The surface covered by this nanobody lay on a ParB/Sulfiredoxin domain-containing protein from Streptosporangiaceae. It combined a hydrophobic patch on the target's strands with polar side chains nearby, among them an arginine and glutamates in a helix and a loop. All structures and outcomes here were computed rather than measured, with changes in binding reflecting how a structure prediction model judged each variant's interface.

Target sequence: MNRGGGWVNADATAALGGQDHARAAEVEWFQMLAWRWNVSQAKQITAGRTPNGVITTAEWRGMLRMVVIDEIHAESVDLSEPLIAVPVPSGGPLIIDGWHRLHKALSSETETLRAHLLSVDEELTCRMFGGEKGHGWR

Starting nanobody: QVQLQESGGGLVQAGGSLRLSCAASGYPVSSLLTGWYRQAPGKEREFVAAITKSGGPDYADSVKGRFTISRDNAKNTVYLQMNSLKPEDTAVYYCAAQLAGLILFDYWGQGTQVTVSS

Co-folded model of the target and the binder:
Amino acid sequence: MNRGGGWVNADATAALGGQDHARAAEVEWFQMLAWRWNVSQAKQITAGRTPNGVITTAEWRGMLRMVVIDEIHAESVDLSEPLIAVPVPSGGPLIIDGWHRLHKALSSETETLRAHLLSVDEELTCRMFGGEKGHGWR
Amino acid sequence: QVQLQESGGGLVQAGGSLRLSCAASGYPVSSLLTGWYRQAPGKEREFVAAITKSGGPDYADSVKGRFTISRDNAKNTVYLQMNSLKPEDTAVYYCAAQLAGLILFDYWGQGTQVTVSS
Repeated sequence: MNRGGGWVNADATAALGGQDHARAAEVEWFQMLAWRWNVSQAKQITAGRTPNGVITTAEWRGMLRMVVIDEIHAESVDLSEPLIAVPVPSGGPLIIDGWHRLHKALSSETETLRAHLLSVDEELTCRMFGGEKGHGWR
Repeated sequence: QVQLQESGGGLVQAGGSLRLSCAASGYPVSSLLTGWYRQAPGKEREFVAAITKSGGPDYADSVKGRFTISRDNAKNTVYLQMNSLKPEDTAVYYCAAQLAGLILFDYWGQGTQVTVSS
């Protein structure tokens, strides 16, 4: 199983995981500190959608250093596949899928990538834990 | 507060050329991600092109090789040179701008109509 990037609690399986082997292997997730999102569900929500945003790759270089990157996987990703981001309390977005695409883009001097920014309600739908349920990032 | 004003739209025959301008005010265009979107009647607004703060261009596949985005910092203006126009390029073209660290384009112009006749 191949999963997107993980933060401080990244799993050790098929890119990520280390707890419930069968469920970790079938569900892709992203975690930032005490917050975790279901990336598989985010991909379902955004399937067939036109991306609604653009990121400037250089602006995310700092945060990329906090994400575990599989360098071999990063070489094989498709930069045309839009990233997925969620709203956060500061009002700025957080990328939850596509960190390997960002890594590849920075290495190949690709300056922009297309992205889906989920709505507040969509973020809550994908949130596995973190914050108060039902309020989103307030 | 960024304000954007498009100009240069009009009617052009297929195979022709047109240059759109987006004059920005209230913020230096050199500090923005600036781009163009278009929307044909009954269709979703779609990405056309963007130019980064460093000047790097990006294009939708449907316009690569035909459209060129550029910027003149002294005039605080972004341009879209549209060559080899096709009837399917007919749309309202919107200039849009994004501040650093965001994903959505928060500032939009009023739009300028481009009509390509066959």

Residues are numbered sequentially along each chain, not by an antibody scheme. In the starting model, the binder's CDR3 covered the hydrophobic patch, where Ile103 paired its backbone with target Val54. Binder Leu33, Phe47 and Phe105 packed against that same valine. CDR2 supplied polar contacts to target Glu59, Glu111, Thr112 and Arg114. This design was the first baseline, the running best on which variants were built and against which they were compared.

## Variant 1: L102F

The CDR3 mutation L102F was predicted to weaken binding greatly. Binder Leu102 had only grazed target Val54, Glu59 and Pro93, and with phenylalanine the model found no reliable placement for the nanobody. Light contact need not mean spare room, and a rigid aromatic ring may have fitted poorly here.

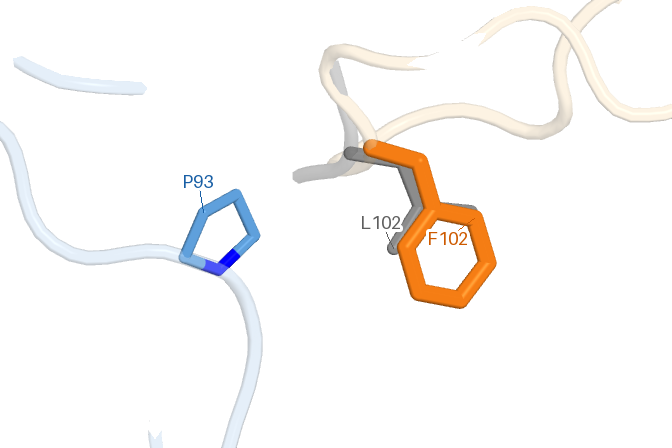
L102F near target Pro93, with the old side chain in gray, the new one in orange and the target in blue. Dashes in these pictures mark polar contacts in a single prediction; some don't hold up in repeat predictions, and the text doesn't count them.

## Variant 2: S54R, G56N, D58R

With S54R, G56N and D58R together in CDR2, predicted affinity was far lower. Binder Ser54 had hydrogen-bonded to target Glu111, which Gly56 brushed, while Asp58 had hydrogen-bonded to target Thr112 and formed a salt bridge with Arg114. The variant had no dependable pose. Placing arginine opposite arginine was a plausible cause, although the mutations' effects could not be separated.

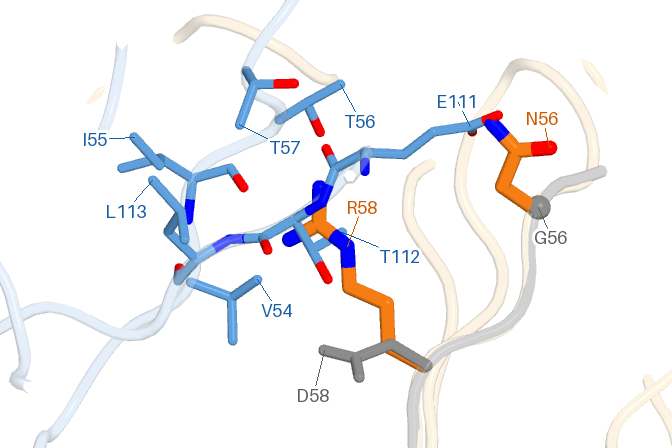
D58R and G56N laid onto the earlier design's pose, with target residues including Glu111 and Thr112.

## Variant 3: G101L

The modelled interaction got much weaker with G101L in CDR3. Binder Gly101 had hydrogen-bonded through its backbone to target Glu59, and the leucine variant could not be placed with confidence. Glycine permits close approach and backbone angles that other residues disfavor, and the loop may have needed either property.

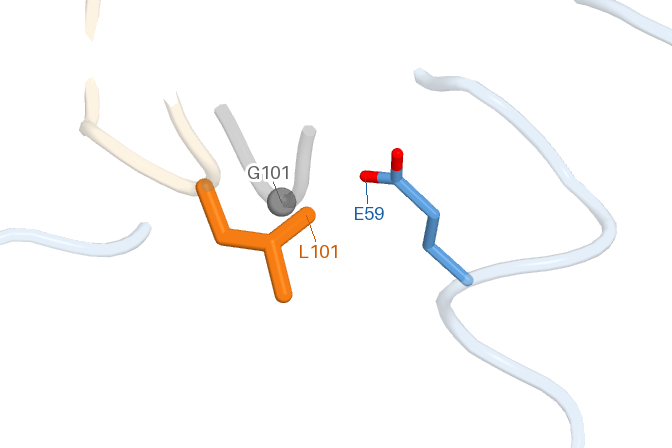
G101L beside target Glu59.

## Variant 4: G56K, Q98R, A100P

Combining G56K in CDR2 with Q98R and A100P in CDR3 was predicted to strengthen binding. Where binder Gly56 had merely brushed target Glu111, lysine packed against it and hydrogen-bonded to the backbone of target Glu109. Binder Arg98 kept the glutamine's hydrogen bond to the target Val54 backbone, adding another to target Thr56 and a salt bridge with Glu59. Binder Pro100, like the alanine, scarcely met that glutamate, and Ile103 lost its packing on target Trp60.

Longer side chains reaching new polar partners probably helped, and proline may have stiffened the loop, but no mutation could be credited individually. All three were carried into the new baseline.

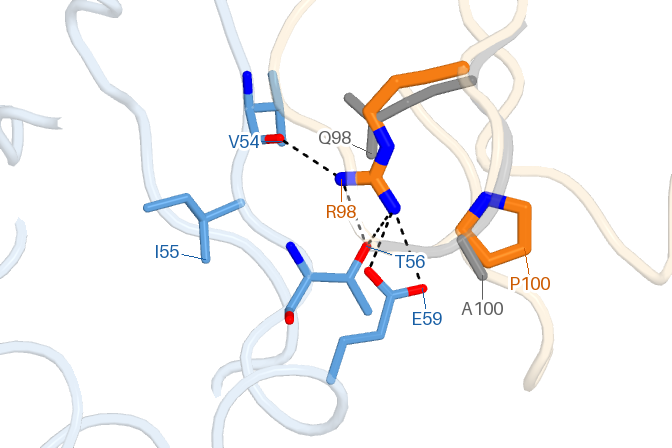
Q98R and A100P with target Val54, Ile55, Thr56 and Glu59.

## Variant 5: L104F

L104F in CDR3 left predicted affinity far lower. Binder Leu104 had rested against target Asn52 and Leu117, whereas phenylalanine yielded no trustworthy complex. Both side chains are hydrophobic, so the larger size or flat shape of the ring was the likelier problem.

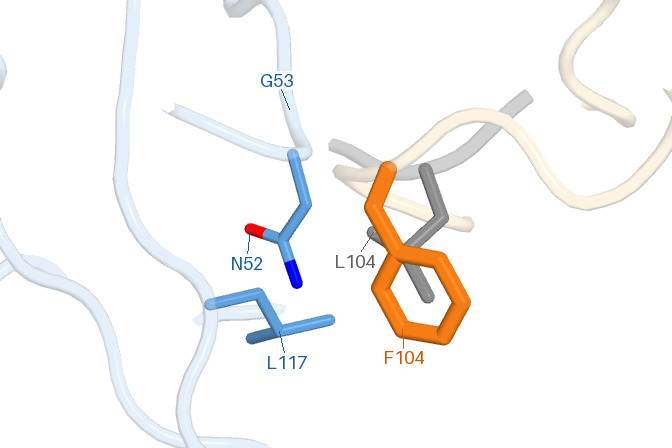
L104F with target Asn52, Gly53 and Leu117.

## Variant 6: D58R

Introduced alone, D58R made the modelled interaction much weaker. Binder Asp58 had bonded to target Thr112 and Arg114, and without it the model settled on no reliable arrangement. The mutation replaced a complementary charge with a bulkier, like charge, suggesting repulsion or crowding. It might also have been enough to account for variant 2.

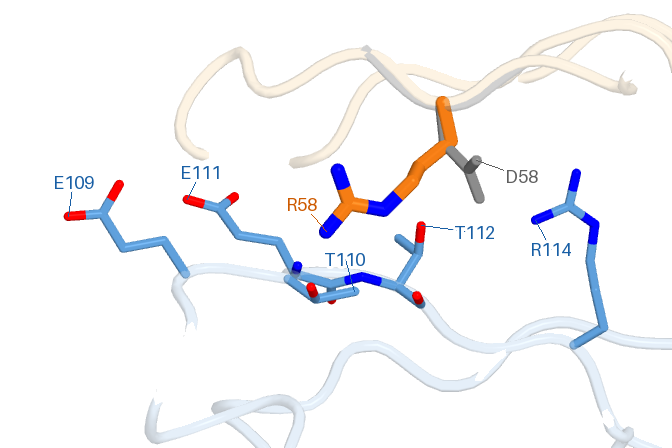
D58R laid onto the earlier design's pose, with target Glu109 through Thr112 and Arg114.

## Variant 7: L33F, D58I, R98W

L33F, D58I and R98W, one in each CDR, were predicted to weaken binding severely. Binder Leu33 had packed on target Val54, while Asp58 and Arg98 had formed salt bridges with target Arg114 and Glu59, respectively. No credible pose emerged. Hydrophobic replacements could not supply those charge pairs, and added bulk near the valine may have contributed.

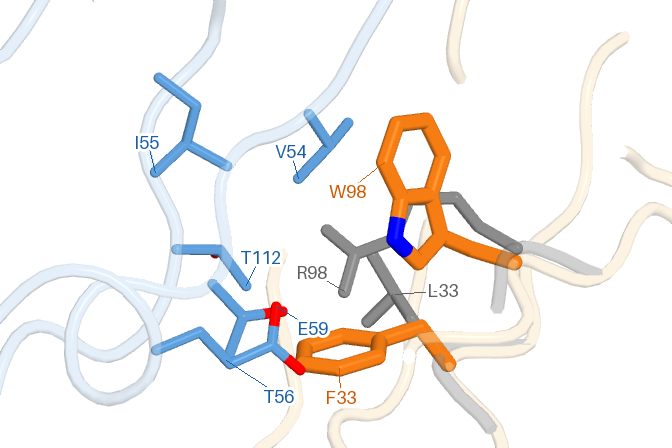
R98W and L33F laid onto the earlier design's pose, with target residues including Val54, Thr56 and Glu59.

## Variant 8: D58Q

Predicted affinity was lower with D58Q. Binder Gln58 preserved the hydrogen bond to target Thr112 but lost the salt bridge with Arg114. Elsewhere, a hydrogen bond from binder Glu44 to target Thr50 disappeared. A neutral amide apparently did only part of the aspartate's job, which would explain a smaller penalty than that of charge reversal.

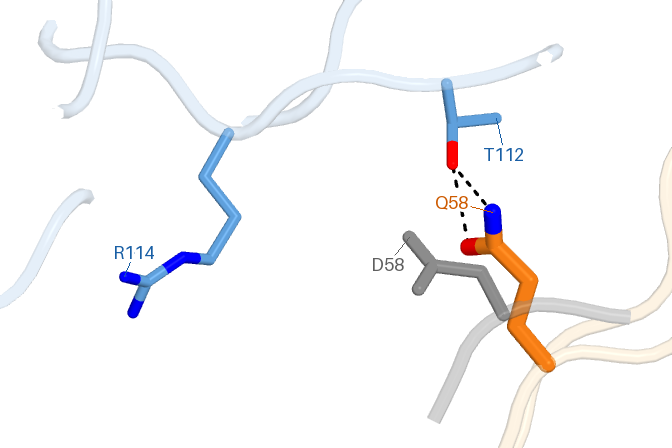
D58Q with target Thr112 and Arg114.

## Variant 9: T52S

The CDR2 mutation T52S was predicted to weaken binding sharply. Binder Ser52 retained the threonine's hydrogen bond to target Glu111 and also packed against it, so the contacts did not explain the result. Threonine's methyl group may have helped to orient the hydroxyl or support the loop.

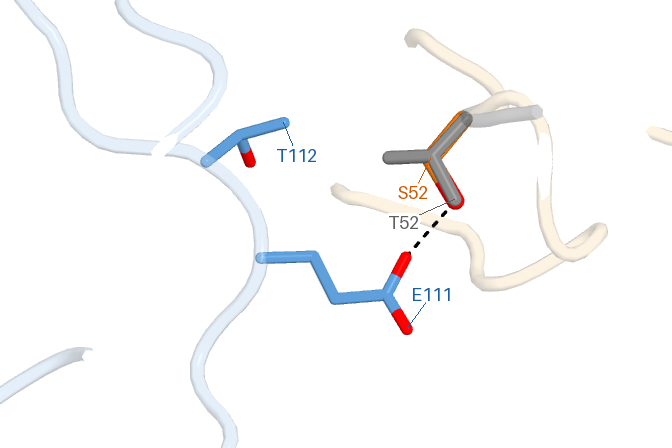
T52S with target Glu111 and Thr112.

## Variant 10: D58E, R98Y, L104N

When D58E, R98Y and L104N were combined, the modelled interaction got far weaker. No pose was convincing. Glutamate kept the charge that binder Asp58 had offered target Arg114, but at a longer reach. Tyrosine removed the charge facing target Glu59, and asparagine put a polar group where leucine had packed on target Leu117. Any of these could have mattered, so the effect of glutamate alone remained unknown.

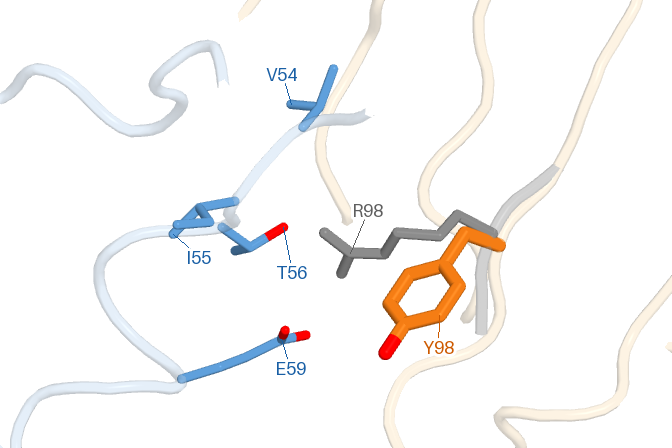
R98Y laid onto the earlier design's pose, with target Val54, Ile55, Thr56 and Glu59.

## Variant 11: D58G, L104P, F105S

D58G, L104P and F105S together gave much lower predicted affinity. The complex could not be modelled reliably. The mutations removed the binder carboxylate facing target Arg114, the leucine against target Asn52 and Leu117, and the ring on target Val54. Proline might also have distorted the backbone next to binder Ile103, though the causes could not be disentangled.

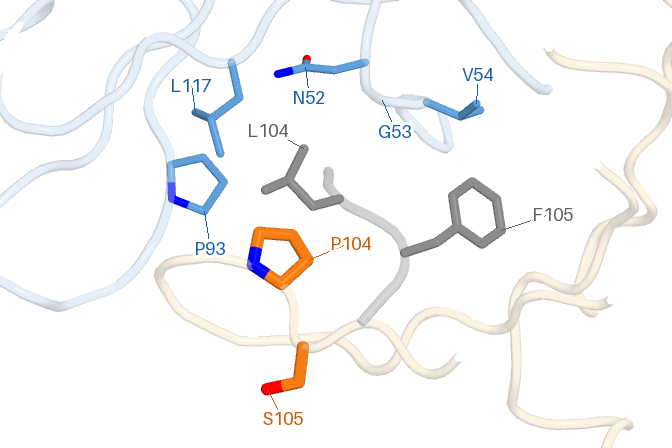
L104P and F105S laid onto the earlier design's pose, with target Asn52, Gly53, Val54, Pro93 and Leu117.

## Variant 12: L102S

L102S was predicted to weaken binding. Binder Ser102 still grazed target Val54 and Glu59 but no longer reached Pro93, which leucine had lightly touched. Since phenylalanine had fared poorly too, the position seemed to suit a hydrophobic side chain of intermediate size.

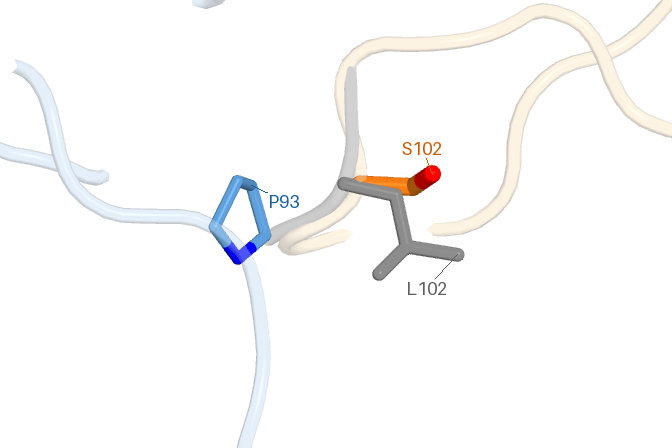
L102S near target Pro93.

## Variant 13: D58T, P100W, G101R

With D58T, P100W and G101R, the modelled interaction became much weaker. Binder Asp58 had paired with target Arg114, and Pro100 and Gly101 had lain beside target Glu59. The variant lacked a dependable pose. Arginine might seem a natural partner for that glutamate, but glycine's bond had come from the backbone. Crowding there and the loss of the aspartate were both plausible causes.

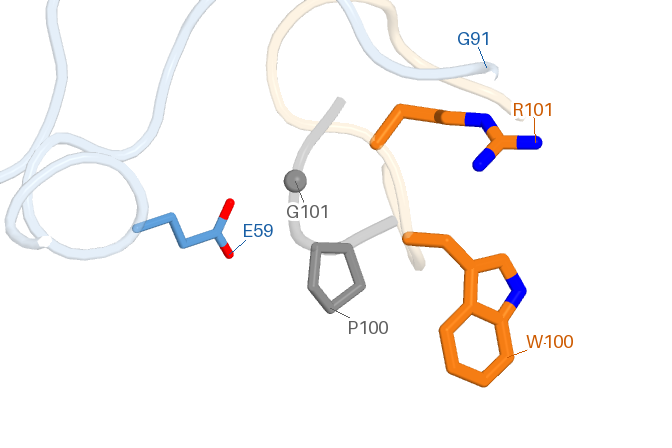
G101R and P100W with target Glu59 and Gly91.

## Variant 14: T52L

Predicted affinity was far lower after T52L. Binder Leu52 packed on target Glu111 and Thr112 but could not form the threonine's hydrogen bond to Glu111. Binder Lys56 also lost its bond to the target Glu109 backbone. Taken with the serine variant, this suggested that both threonine's hydroxyl and its branched shape mattered.

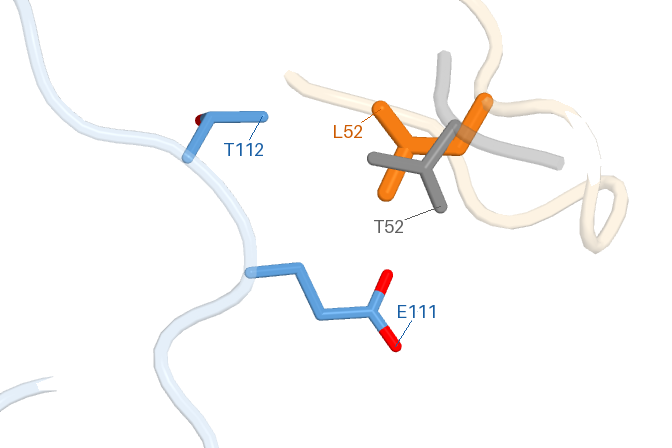
T52L with target Glu111 and Thr112.

## Variant 15: L99R

The modelled interaction got stronger with L99R in CDR3. Neither leucine nor arginine at this binder position touched the target consistently, so direct contacts offered no explanation. An effect on loop conformation or longer-range electrostatics was possible. Arg99 joined the baseline.

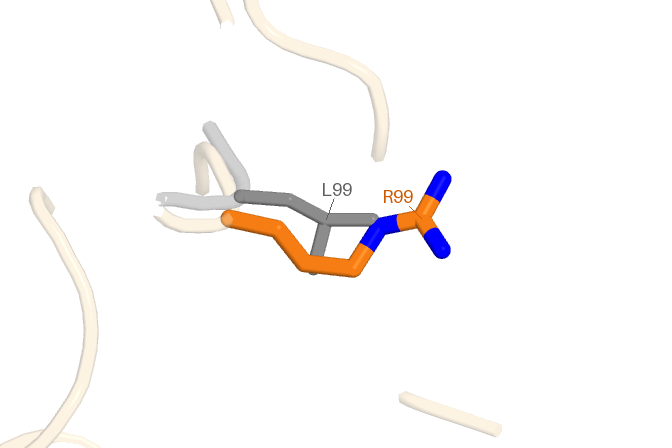
L99R, with no target residue close enough to be drawn.

## Variant 16: K56Q

K56Q in CDR2 raised predicted affinity. Binder Gln56 kept the lysine's packing on target Glu111 and its hydrogen bond to the Glu109 backbone, and added a bond to the Glu111 backbone. An amide can both donate and accept hydrogen bonds, which may have suited this loop's main chain better than a positive charge did. Gln56 was carried forward.

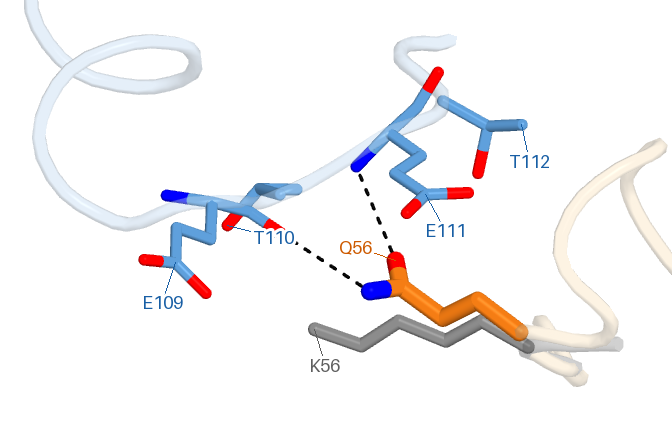
K56Q with target Glu109, Thr110, Glu111 and Thr112.

## Variant 17: P100H

P100H was predicted to weaken binding substantially. Binder Pro100 had hardly touched target Glu59, whereas histidine packed against it and formed a hydrogen bond. However, binder Arg98 lost its salt bridge to that glutamate, and binder Tyr59 lost its backbone bond to target Arg114. The new contact seemingly came at the expense of established ones, perhaps through competition or a shift in the loop.

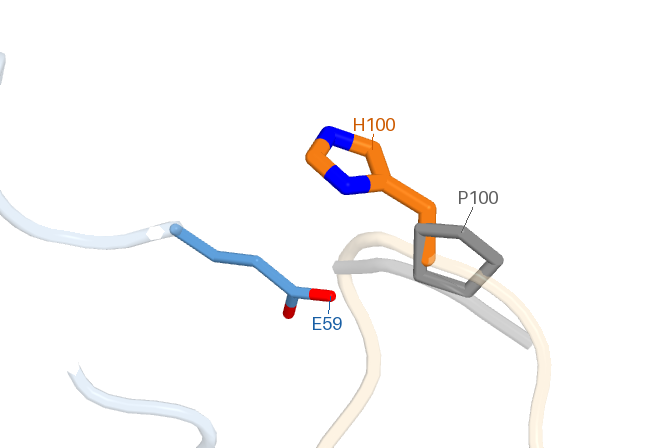
P100H beside target Glu59.

## Variant 18: Y59E, R98H, P100Y

Y59E, R98H and P100Y together made the modelled interaction far weaker. Binder Tyr59 had bonded through its backbone to target Arg114, while Arg98 had engaged target Val54, Thr56 and Glu59, with Pro100 alongside. No reliable complex was obtained. The shorter, mostly neutral histidine was unlikely to replace arginine, and a ring at position 100 had already fared poorly, but no single cause was isolated.

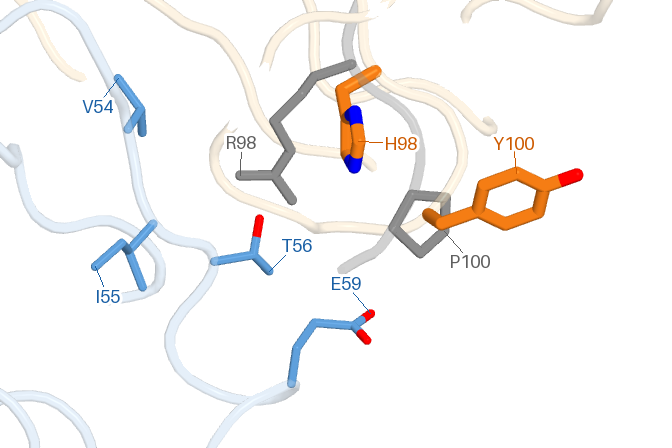
R98H and P100Y laid onto the earlier design's pose, with target Val54, Ile55, Thr56 and Glu59.

## What the target favored

The best design was variant 16, which carried G56Q, Q98R, L99R and A100P relative to the start. Its interface was modelled with confidence, and its predicted affinity was far higher than that of the starting nanobody.

Final nanobody: QVQLQESGGGLVQAGGSLRLSCAASGYPVSSLLTGWYRQAPGKEREFVAAITKSGQPDYADSVKGRFTISRDNAKNTVYLQMNSLKPEDTAVYYCAARRPGLILFDYWGQGTQVTVSS

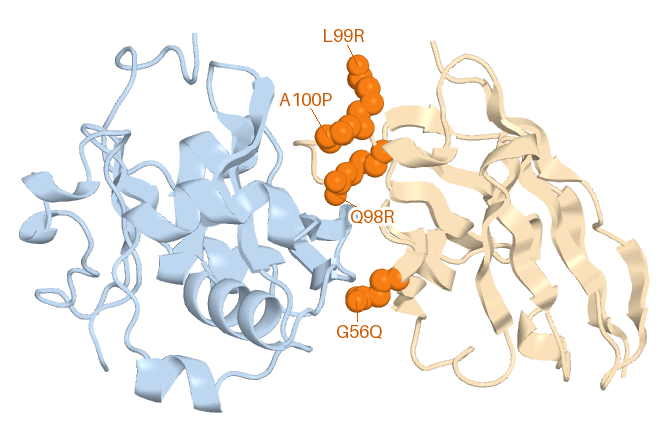
The whole final complex, with the target in pale blue, the binder in pale orange and side chains differing from the start as orange spheres.

The predictions favored a closely fitted hydrophobic core. Binder Leu33, Phe47 and Phe105 covered target Val54, while Ile103 paired with its backbone and packed on target Gly53, Ile55 and Pro93. Leucine was preferred to phenylalanine at binder positions 102 and 104, and to serine at 102.

Around that core, the predictions favored precisely placed polar groups. In CDR2, binder Thr52 and Ser54 offered hydroxyls to target Glu111, Gln56 offered an amide to that loop's backbone, and Asp58 supplied a negative charge opposite target Arg114. In CDR3, binder Arg98 reached target Thr56 and Glu59, with compact Pro100 and Gly101 beside the glutamate. Arg99 was favored without a steady contact.

The changes to avoid, by these predictions, were neutralizing or reversing binder Asp58, trimming Thr52 or removing its hydroxyl, and adding bulk at binder positions 100, 101, 102 or 104.